User: Which surface of the pyridoxal phosphate homeostasis protein from Eubacteriales does this nanobody cover?
Target: MNKCALQSSANEKEDNQLTALIPEANKQREAEIQKAYETLQEDIRQSAVRAGRPADSVRLIAVTKNFGTADIDAILALGHTELGENRVQEMNSKIDYYTERNQLYSWHMIGTLQRNKVRQIVGRVAMIHSVDSLPLLKEIEKRSAEAACVTEVLLQVNISLEESKHGFTSAEIAPLLQKRDKFPHIRFRGLMTMAPHYDDPEQTRPIFRAARLLQEKLSTDLNLPDFDQLSMGMTNDYHQAIEEGSTMLRVGSAIFGSRYQ
Starting nanobody: QVQLVESGGGLVQAGGSLRLSCTASGYGFTVERMAWYRQAPGKERELVAAILDTGDTAYADSVKGRFTISRDNTKNTVSLQMDSLKPEDTAVYYCNARVLLRGEPSHFFFWGQGTQVTVSS

Structure prediction before any mutation:
Amino acid sequence: MNKCALQSSANEKEDNQLTALIPEANKQREAEIQKAYETLQEDIRQSAVRAGRPADSVRLIAVTKNFGTADIDAILALGHTELGENRVQEMNSKIDYYTERNQLYSWHMIGTLQRNKVRQIVGRVAMIHSVDSLPLLKEIEKRSAEAACVTEVLLQVNISLEESKHGFTSAEIAPLLQKRDKFPHIRFRGLMTMAPHYDDPEQTRPIFRAARLLQEKLSTDLNLPDFDQLSMGMTNDYHQAIEEGSTMLRVGSAIFGSRYQ
Amino acid sequence: QVQLVESGGGLVQAGGSLRLSCTASGYGFTVERMAWYRQAPGKERELVAAILDTGDTAYADSVKGRFTISRDNTKNTVSLQMDSLKPEDTAVYYCNARVLLRGEPSHFFFWGQGTQVTVSS
Repeated sequence: MNKCALQSSANEKEDNQLTALIPEANKQREAEIQKAYETLQEDIRQSAVRAGRPADSVRLIAVTKNFGTADIDAILALGHTELGENRVQEMNSKIDYYTERNQLYSWHMIGTLQRNKVRQIVGRVAMIHSVDSLPLLKEIEKRSAEAACVTEVLLQVNISLEESKHGFTSAEIAPLLQKRDKFPHIRFRGLMTMAPHYDDPEQTRPIFRAARLLQEKLSTDLNLPDFDQLSMGMTNDYHQAIEEGSTMLRVGSAIFGSRYQ
Repeated sequence: QVQLVESGGGLVQAGGSLRLSCTASGYGFTVERMAWYRQAPGKERELVAAILDTGDTAYADSVKGRFTISRDNTKNTVSLQMDSLKPEDTAVYYCNARVLLRGEPSHFFFWGQGTQVTVSS
């Protein structure tokens, strides 16, 4: 038998073979992830209903950063398709892996995106959540046009105005959208925001409410019915985000555990 | 279920022509973008040509002026006419489609199994 399947890096190939030789540990890890995932999805559904929303109104973007394909496979086996990554290189390696295996997936770029990486992801991702500047938006348009593709984006808004956060100010969004005809290869689908970490997650609620009210006002005032997505809510604050109208959550550690903590 | 079925690959001498075809079959979907990618041994998969449902097209610099992408919306078929073929065009060619499934909030990317194109010198 030709060992051409070992033409990948020796470390990656050796790790895969060792994992295949310890099936009980893999089964236990898979079962732990699947149980966490199912528990999370049920909690999301119940939280939506308690908030007076349809049970299926909130999408889960499973955040896969720092977790390998063995962990991701556990939720793909349950039919989950929407995945999120923070770094282009890590995301692209996972896209390549699953493409070679004919896996159905939908990858979202959710981390800070450098302009020089845009050409590597246009035509490959379902959505970019992290569009935080006009220069980045222009680069996305340029590269999408060059590849004859339409790129779905969320505009990242900085509600809390923390110096370390990326994003447009709320006041910048309407003027940008009024010039949307200059971006024919971009589909503007809504907003992304992040709240600061608070010990009491109820303190995130005003931030999520402000994002929802902004999205609703923009959609109405500019007649943009497809500008209807709110990407907000992570492991520590997704209940508040659901109650305030989130349509997409970005959750990792509640599914996969805290690999680095 | 969406399946992409490719045809038209083969062996051809340098300077020759081939026409690749790919059909998206199934039901309950619309196709926004169809594209051809290629992958030579030891290289990354690269975009060759793409076409949107609007008619917009794009080509890799290495094939511009030699290759022509076209689409038949009634059959959900994309074609790649490859003229003036060079040995450097030797690769597996993959059809790709960006698809909206009825009732799904996100689009998906579907790939064909690939078809070998070999250009002999």

Expert: It covers a patch of strands, loops and helix. Binder CDR1 and CDR2 meet target Ala147 through Val150, and binder Glu32 forms a salt bridge with target Arg187. CDR3 spreads across target Arg59, Thr81, Glu82, Leu104 through Ser106, and Gly123 through Val125. Numbering is sequential along each chain, without an antibody scheme. All structures and effects of changes here are computed, not measured.

User: What happens with A58S, H107V and F108R?

Expert: This mutant is a far poorer predicted binder than the start. Binder Ser58 adds a hydrogen bond to the backbone of target Glu146, and binder Val107 reaches target Ala126. Binder Phe108 lies against target Thr81, Leu104, Tyr105 and Ser106, whereas arginine hydrogen-bonds to Thr81 and loses Tyr105. Removing the ring may be the cost, though the changes come together.

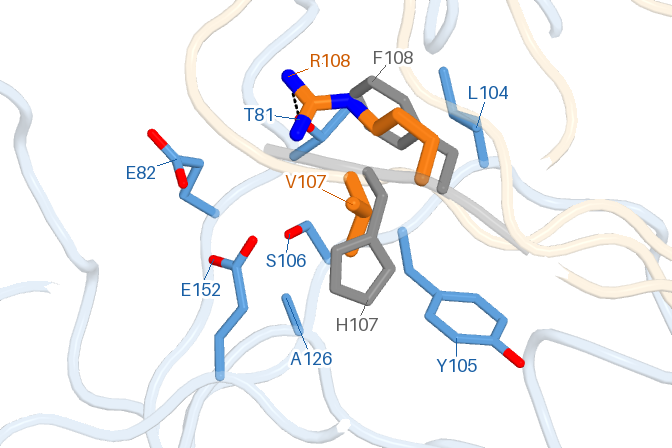
F108R and H107V near target Thr81, Leu104, Tyr105 and Ala126, with old side chains gray, new ones orange and target residues blue. Throughout, dashed lines are the polar contacts of just the one model drawn; the text goes by what most predictions agree on, which may be fewer bonds.

User: How about A50V, L52I and T57S?

Expert: The predicted effect is strongly negative, and no reliable complex emerges. In the incumbent, the best design so far, binder Leu52 rests on target Ala148, Cys149 and Val150, while binder Ala50 and Thr57 only graze that region. Extra branching near the backbone might spoil the CDR2 fit.

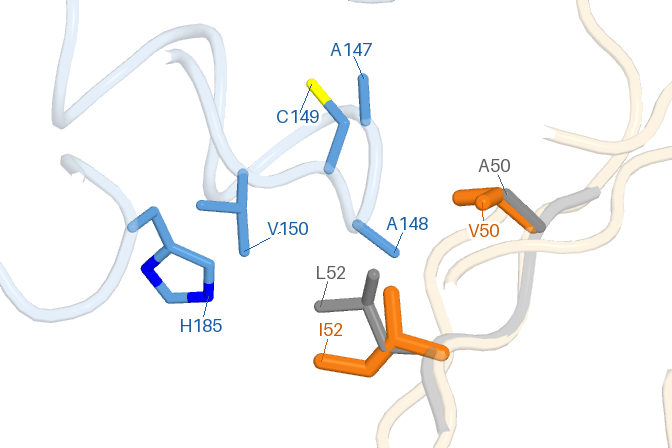
L52I and A50V overlaid on the incumbent's pose, beside target Ala147 through Val150.

User: And L52T, A58S and S106V?

Expert: They make a poorer predicted binder. The shorter binder Thr52 retains only target Ala148. Binder Ser106 hydrogen-bonds to target Arg59 and Glu82, but valine has no hydroxyl and merely leans on Glu82. Binder Ser58 again bonds to the backbone of target Glu146, apparently without offsetting these losses.

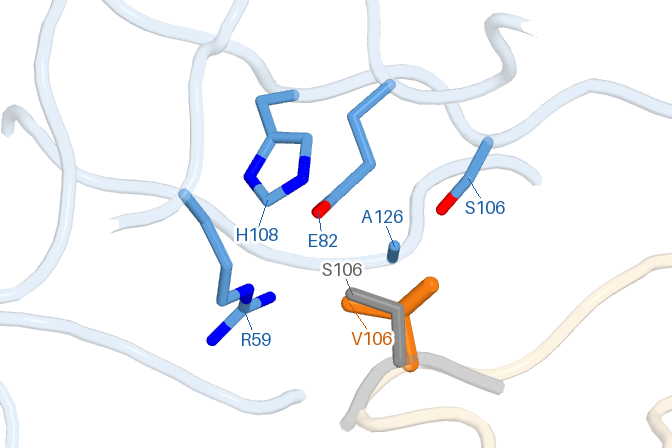
S106V beside target Arg59 and Glu82.

User: What do R33I, P105Y and F110K do?

Expert: Their predicted effect is heavily negative, leaving the placement uncertain. In the incumbent, binder Arg33 hydrogen-bonds to the backbone of target Ala147 and Ala148, which an isoleucine side chain cannot do. Binder Pro105 sits against target Arg59, and binder Phe110 against target Leu104. Any of the replacements could be responsible.

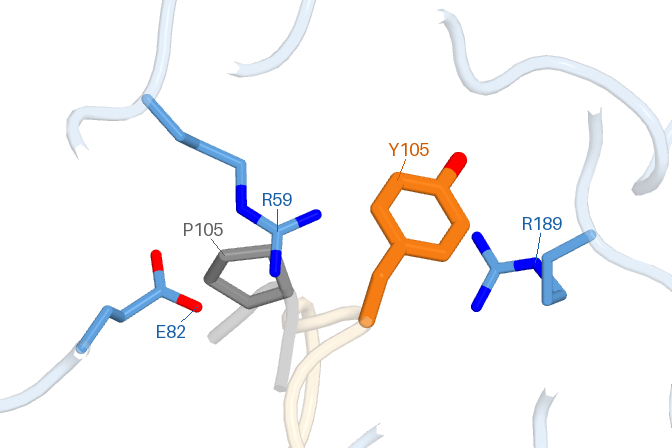
P105Y overlaid on the incumbent's pose, near target Arg59 and Glu82.

User: What about F108N alone?

Expert: It is a much poorer predicted binder, with no dependable pose. This isolates binder Phe108. A small, polar asparagine presumably cannot replace the ring's broad contact with target Thr81, Leu104, Tyr105 and Ser106.

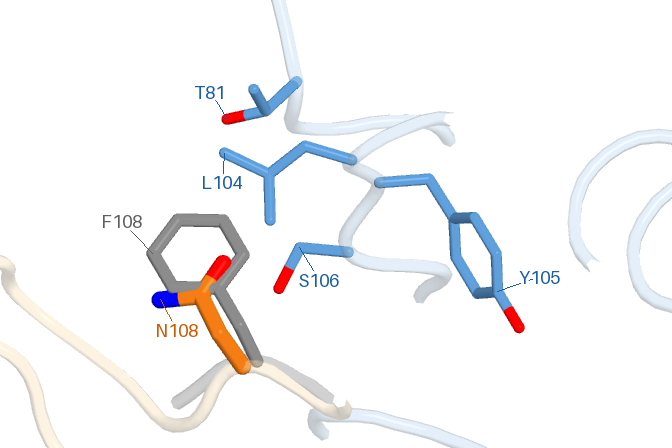
F108N overlaid on the incumbent's pose, among target Thr81, Leu104, Tyr105 and Ser106.

User: How do L52I, F108V and F110P fare?

Expert: The predicted effect is large and negative. Binder Ile52 loses target Val150 and only brushes Ala148 and Cys149. Binder Val108 keeps target Leu104 and Tyr105 but misses Thr81 and Ser106, while binder Pro110 still meets Leu104. All remain nonpolar, suggesting that size and shape matter too.

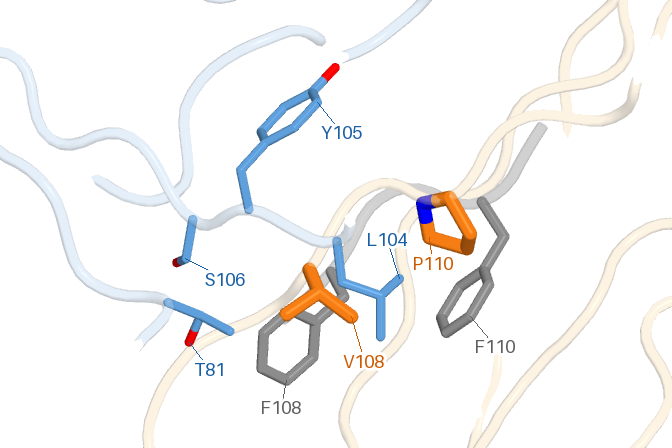
F108V and F110P beside target Thr81, Leu104, Tyr105 and Ser106.

User: What comes of T30S, L100Y and H107V?

Expert: This mutant is a better predicted binder and becomes the incumbent. Binder Leu100 has no lasting contact, but tyrosine hydrogen-bonds to target Glu152 and Arg187, its hydroxyl being able to both donate and accept. Binder Val107 keeps histidine's backbone hydrogen bond to target Ser106 and adds contact with Ala126. Binder position 30 stays off the interface. Meanwhile, binder Arg98 loses its bond to the backbone of target Val150, and binder Ser106 switches from target Arg59 to target Ser106. The contacts of Tyr100 and Val107 plausibly contribute, though neither is isolated here.

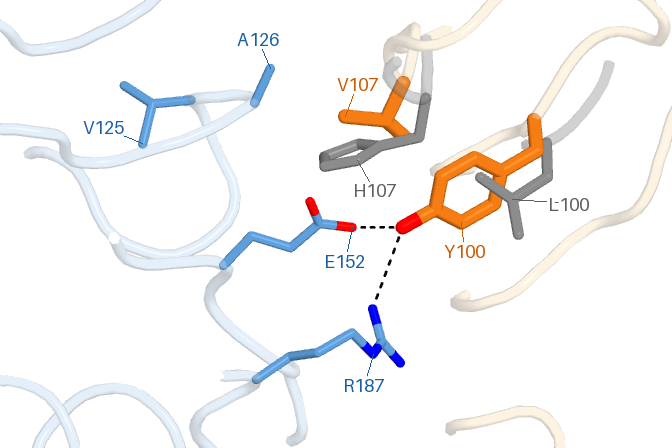
H107V and L100Y near target Ala126, Glu152 and Arg187.

User: From that incumbent, what about L52S, R98K and F109T?

Expert: The result is a far poorer predicted binder. Binder Lys98 bonds to the backbone of target Val150 and avoids arginine's close approach to target Arg187. However, binder Ser52 scarcely reaches target Ala148, and binder Thr109 gives up phenylalanine's packing against target Gly123, Arg124 and Val125. Shrinking these hydrophobic side chains probably outweighs any gain.

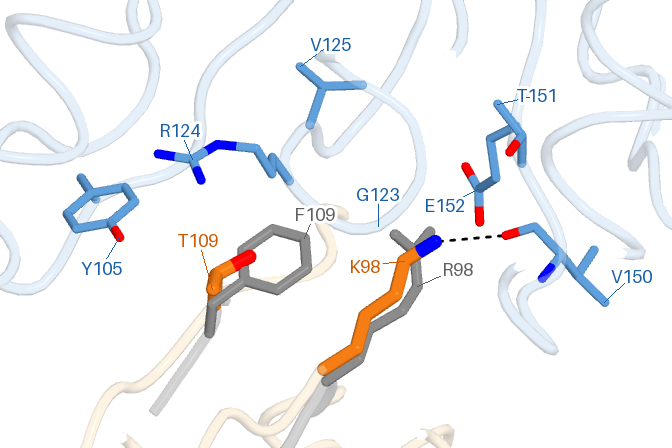
F109T and R98K near target Gly123 through Val125, Val150 and Glu152.

User: And D56S, E104R and F110M?

Expert: The predicted effect is positive, so all three carry forward. Binder Glu104 has no stable partner, whereas arginine hydrogen-bonds to target Thr81. Binder Asp56, by now only skimming target His185 and Ala148, becomes a serine that skims just Ala148. Binder Met110 touches target Leu104 more lightly than phenylalanine, and binder Arg98 gains a salt bridge with target Glu152. The new polar contacts may explain the gain, but credit cannot be divided.

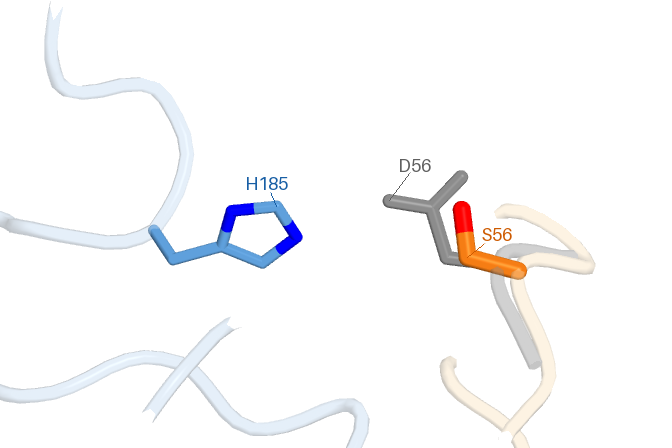
D56S beside target His185.

User: What does Y100P do?

Expert: It makes a much poorer predicted binder. Proline loses binder Tyr100's hydrogen bonds to target Glu152 and Arg187 and finds no lasting contact of its own. It may also reshape CDR3, since binder Phe108 loses target Tyr105 and other contacts shift.

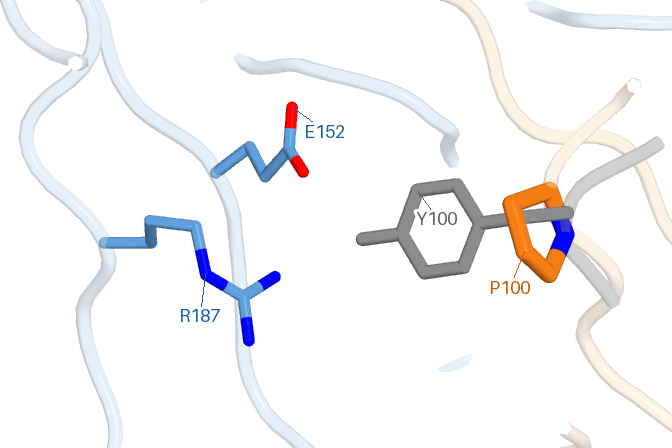
Y100P near target Glu152 and Arg187.

User: How does R98T turn out?

Expert: Its predicted effect is positive, making it the new incumbent. Binder Arg98 pairs with target Glu152 but also lies near the positive target Arg187, while threonine contacts neither. Relief of that repulsion may be worth more than the salt bridge. Binder Ser106 also regains its hydrogen bond to target Arg59, giving up the one to target Ser106.

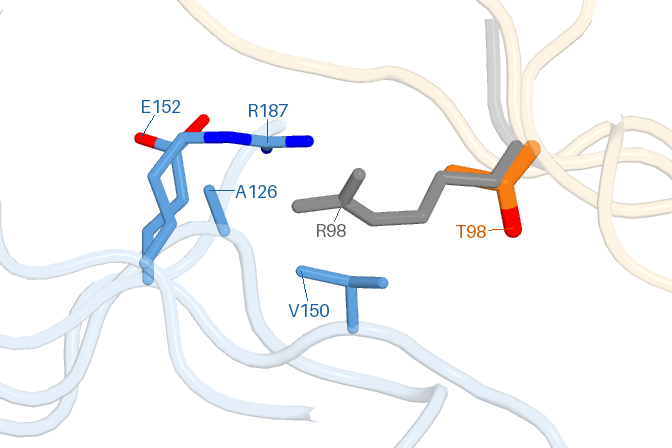
R98T near target Val150, Glu152 and Arg187.

User: What about R33K, A50P and S106E?

Expert: Together they have a strongly negative predicted effect. Binder Lys33 still meets target Cys149 but lacks arginine's bonds to the backbone of Ala147 and Ala148. Binder Pro50 presses on those alanines, and binder Ala58 loses them. Binder Glu106 drops serine's bonds to target Arg59 and Glu82 and puts a negative charge beside Glu82. It bonds to target Thr81, which binder Arg104 releases. Each disturbance could contribute.

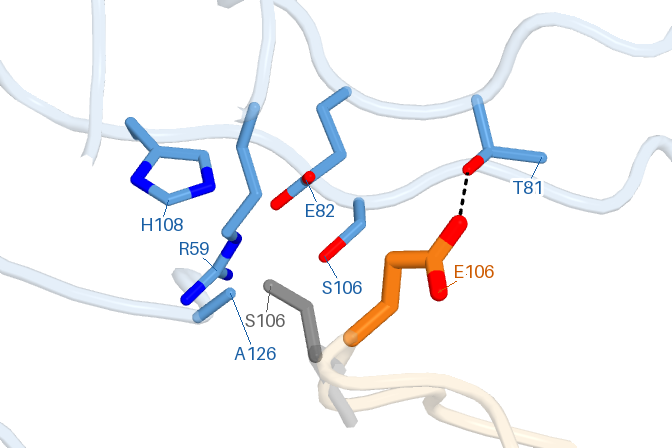
S106E among target Arg59, Thr81 and Glu82.

User: And R33W by itself?

Expert: That mutant is a far poorer predicted binder, with no convincing docked arrangement. Binder Arg33 lies along target Cys149 while donating hydrogen bonds to the backbone of Ala147 and Ala148. A bulky, rigid tryptophan probably cannot reproduce that geometry.

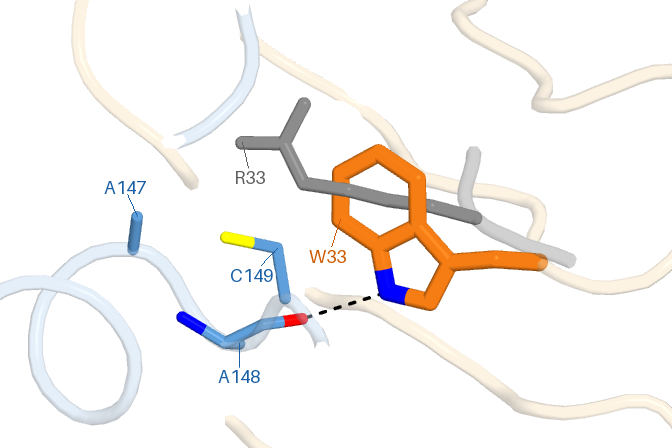
R33W overlaid on the incumbent's pose, beside target Ala147, Ala148 and Cys149.

User: What happens with Y100W?

Expert: The predicted effect is roughly neutral, and the incumbent stays. Binder Trp100 packs against target Glu152, without tyrosine's hydrogen bonds to Glu152 and Arg187. Given the proline result, a large aromatic side chain that reaches the target may matter more than those particular bonds.

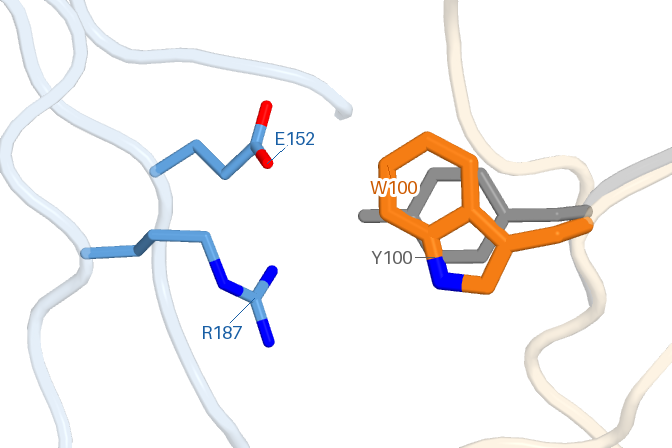
Y100W near target Glu152 and Arg187.

User: Which design is best overall?

Expert: It is the one carrying T30S, D56S, R98T, L100Y, E104R, H107V and F110M. It is a far better predicted binder than the start, with a confidently modelled interface.
Final nanobody: QVQLVESGGGLVQAGGSLRLSCTASGYGFSVERMAWYRQAPGKERELVAAILDTGSTAYADSVKGRFTISRDNTKNTVSLQMDSLKPEDTAVYYCNATVYLRGRPSVFFMWGQGTQVTVSS

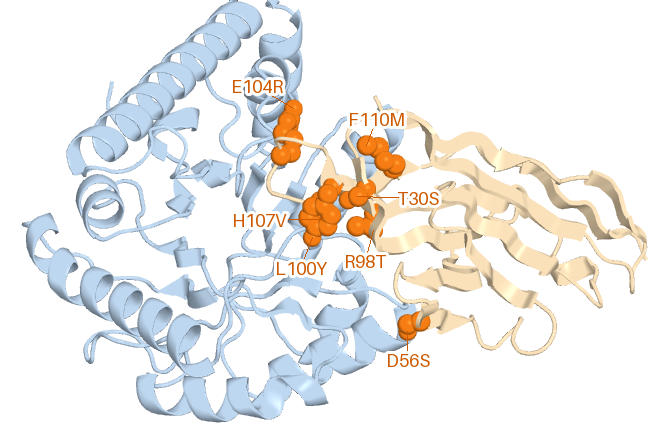
The whole final complex, with the target pale blue, the binder pale orange and side chains that differ from the start as orange spheres.

User: So what does this target want from a binder?

Expert: Single changes give the clearest evidence. The predictions favor binder Arg33 against the backbone of target Ala147 and Ala148, and binder Phe108 over target Thr81, Leu104 and Tyr105. Near target Glu152 and Arg187, they favor tyrosine or tryptophan at binder position 100, and neutral threonine over arginine at 98.

Grouped changes give more tentative support to binder Leu52 on target Ala148 through Val150, binder Phe109 on target Gly123 through Val125, and a small hydroxyl side chain at binder 106 between target Arg59 and Glu82. Binder Val107 and Arg104 add contacts with target Ala126 and Thr81, respectively, though their individual worth is unknown.

The predictions argue against replacing binder Arg33, shrinking the hydrophobic side chains at binder 52, 108 or 109, putting proline at binder 100, and placing like charges beside target Arg187 or Glu82.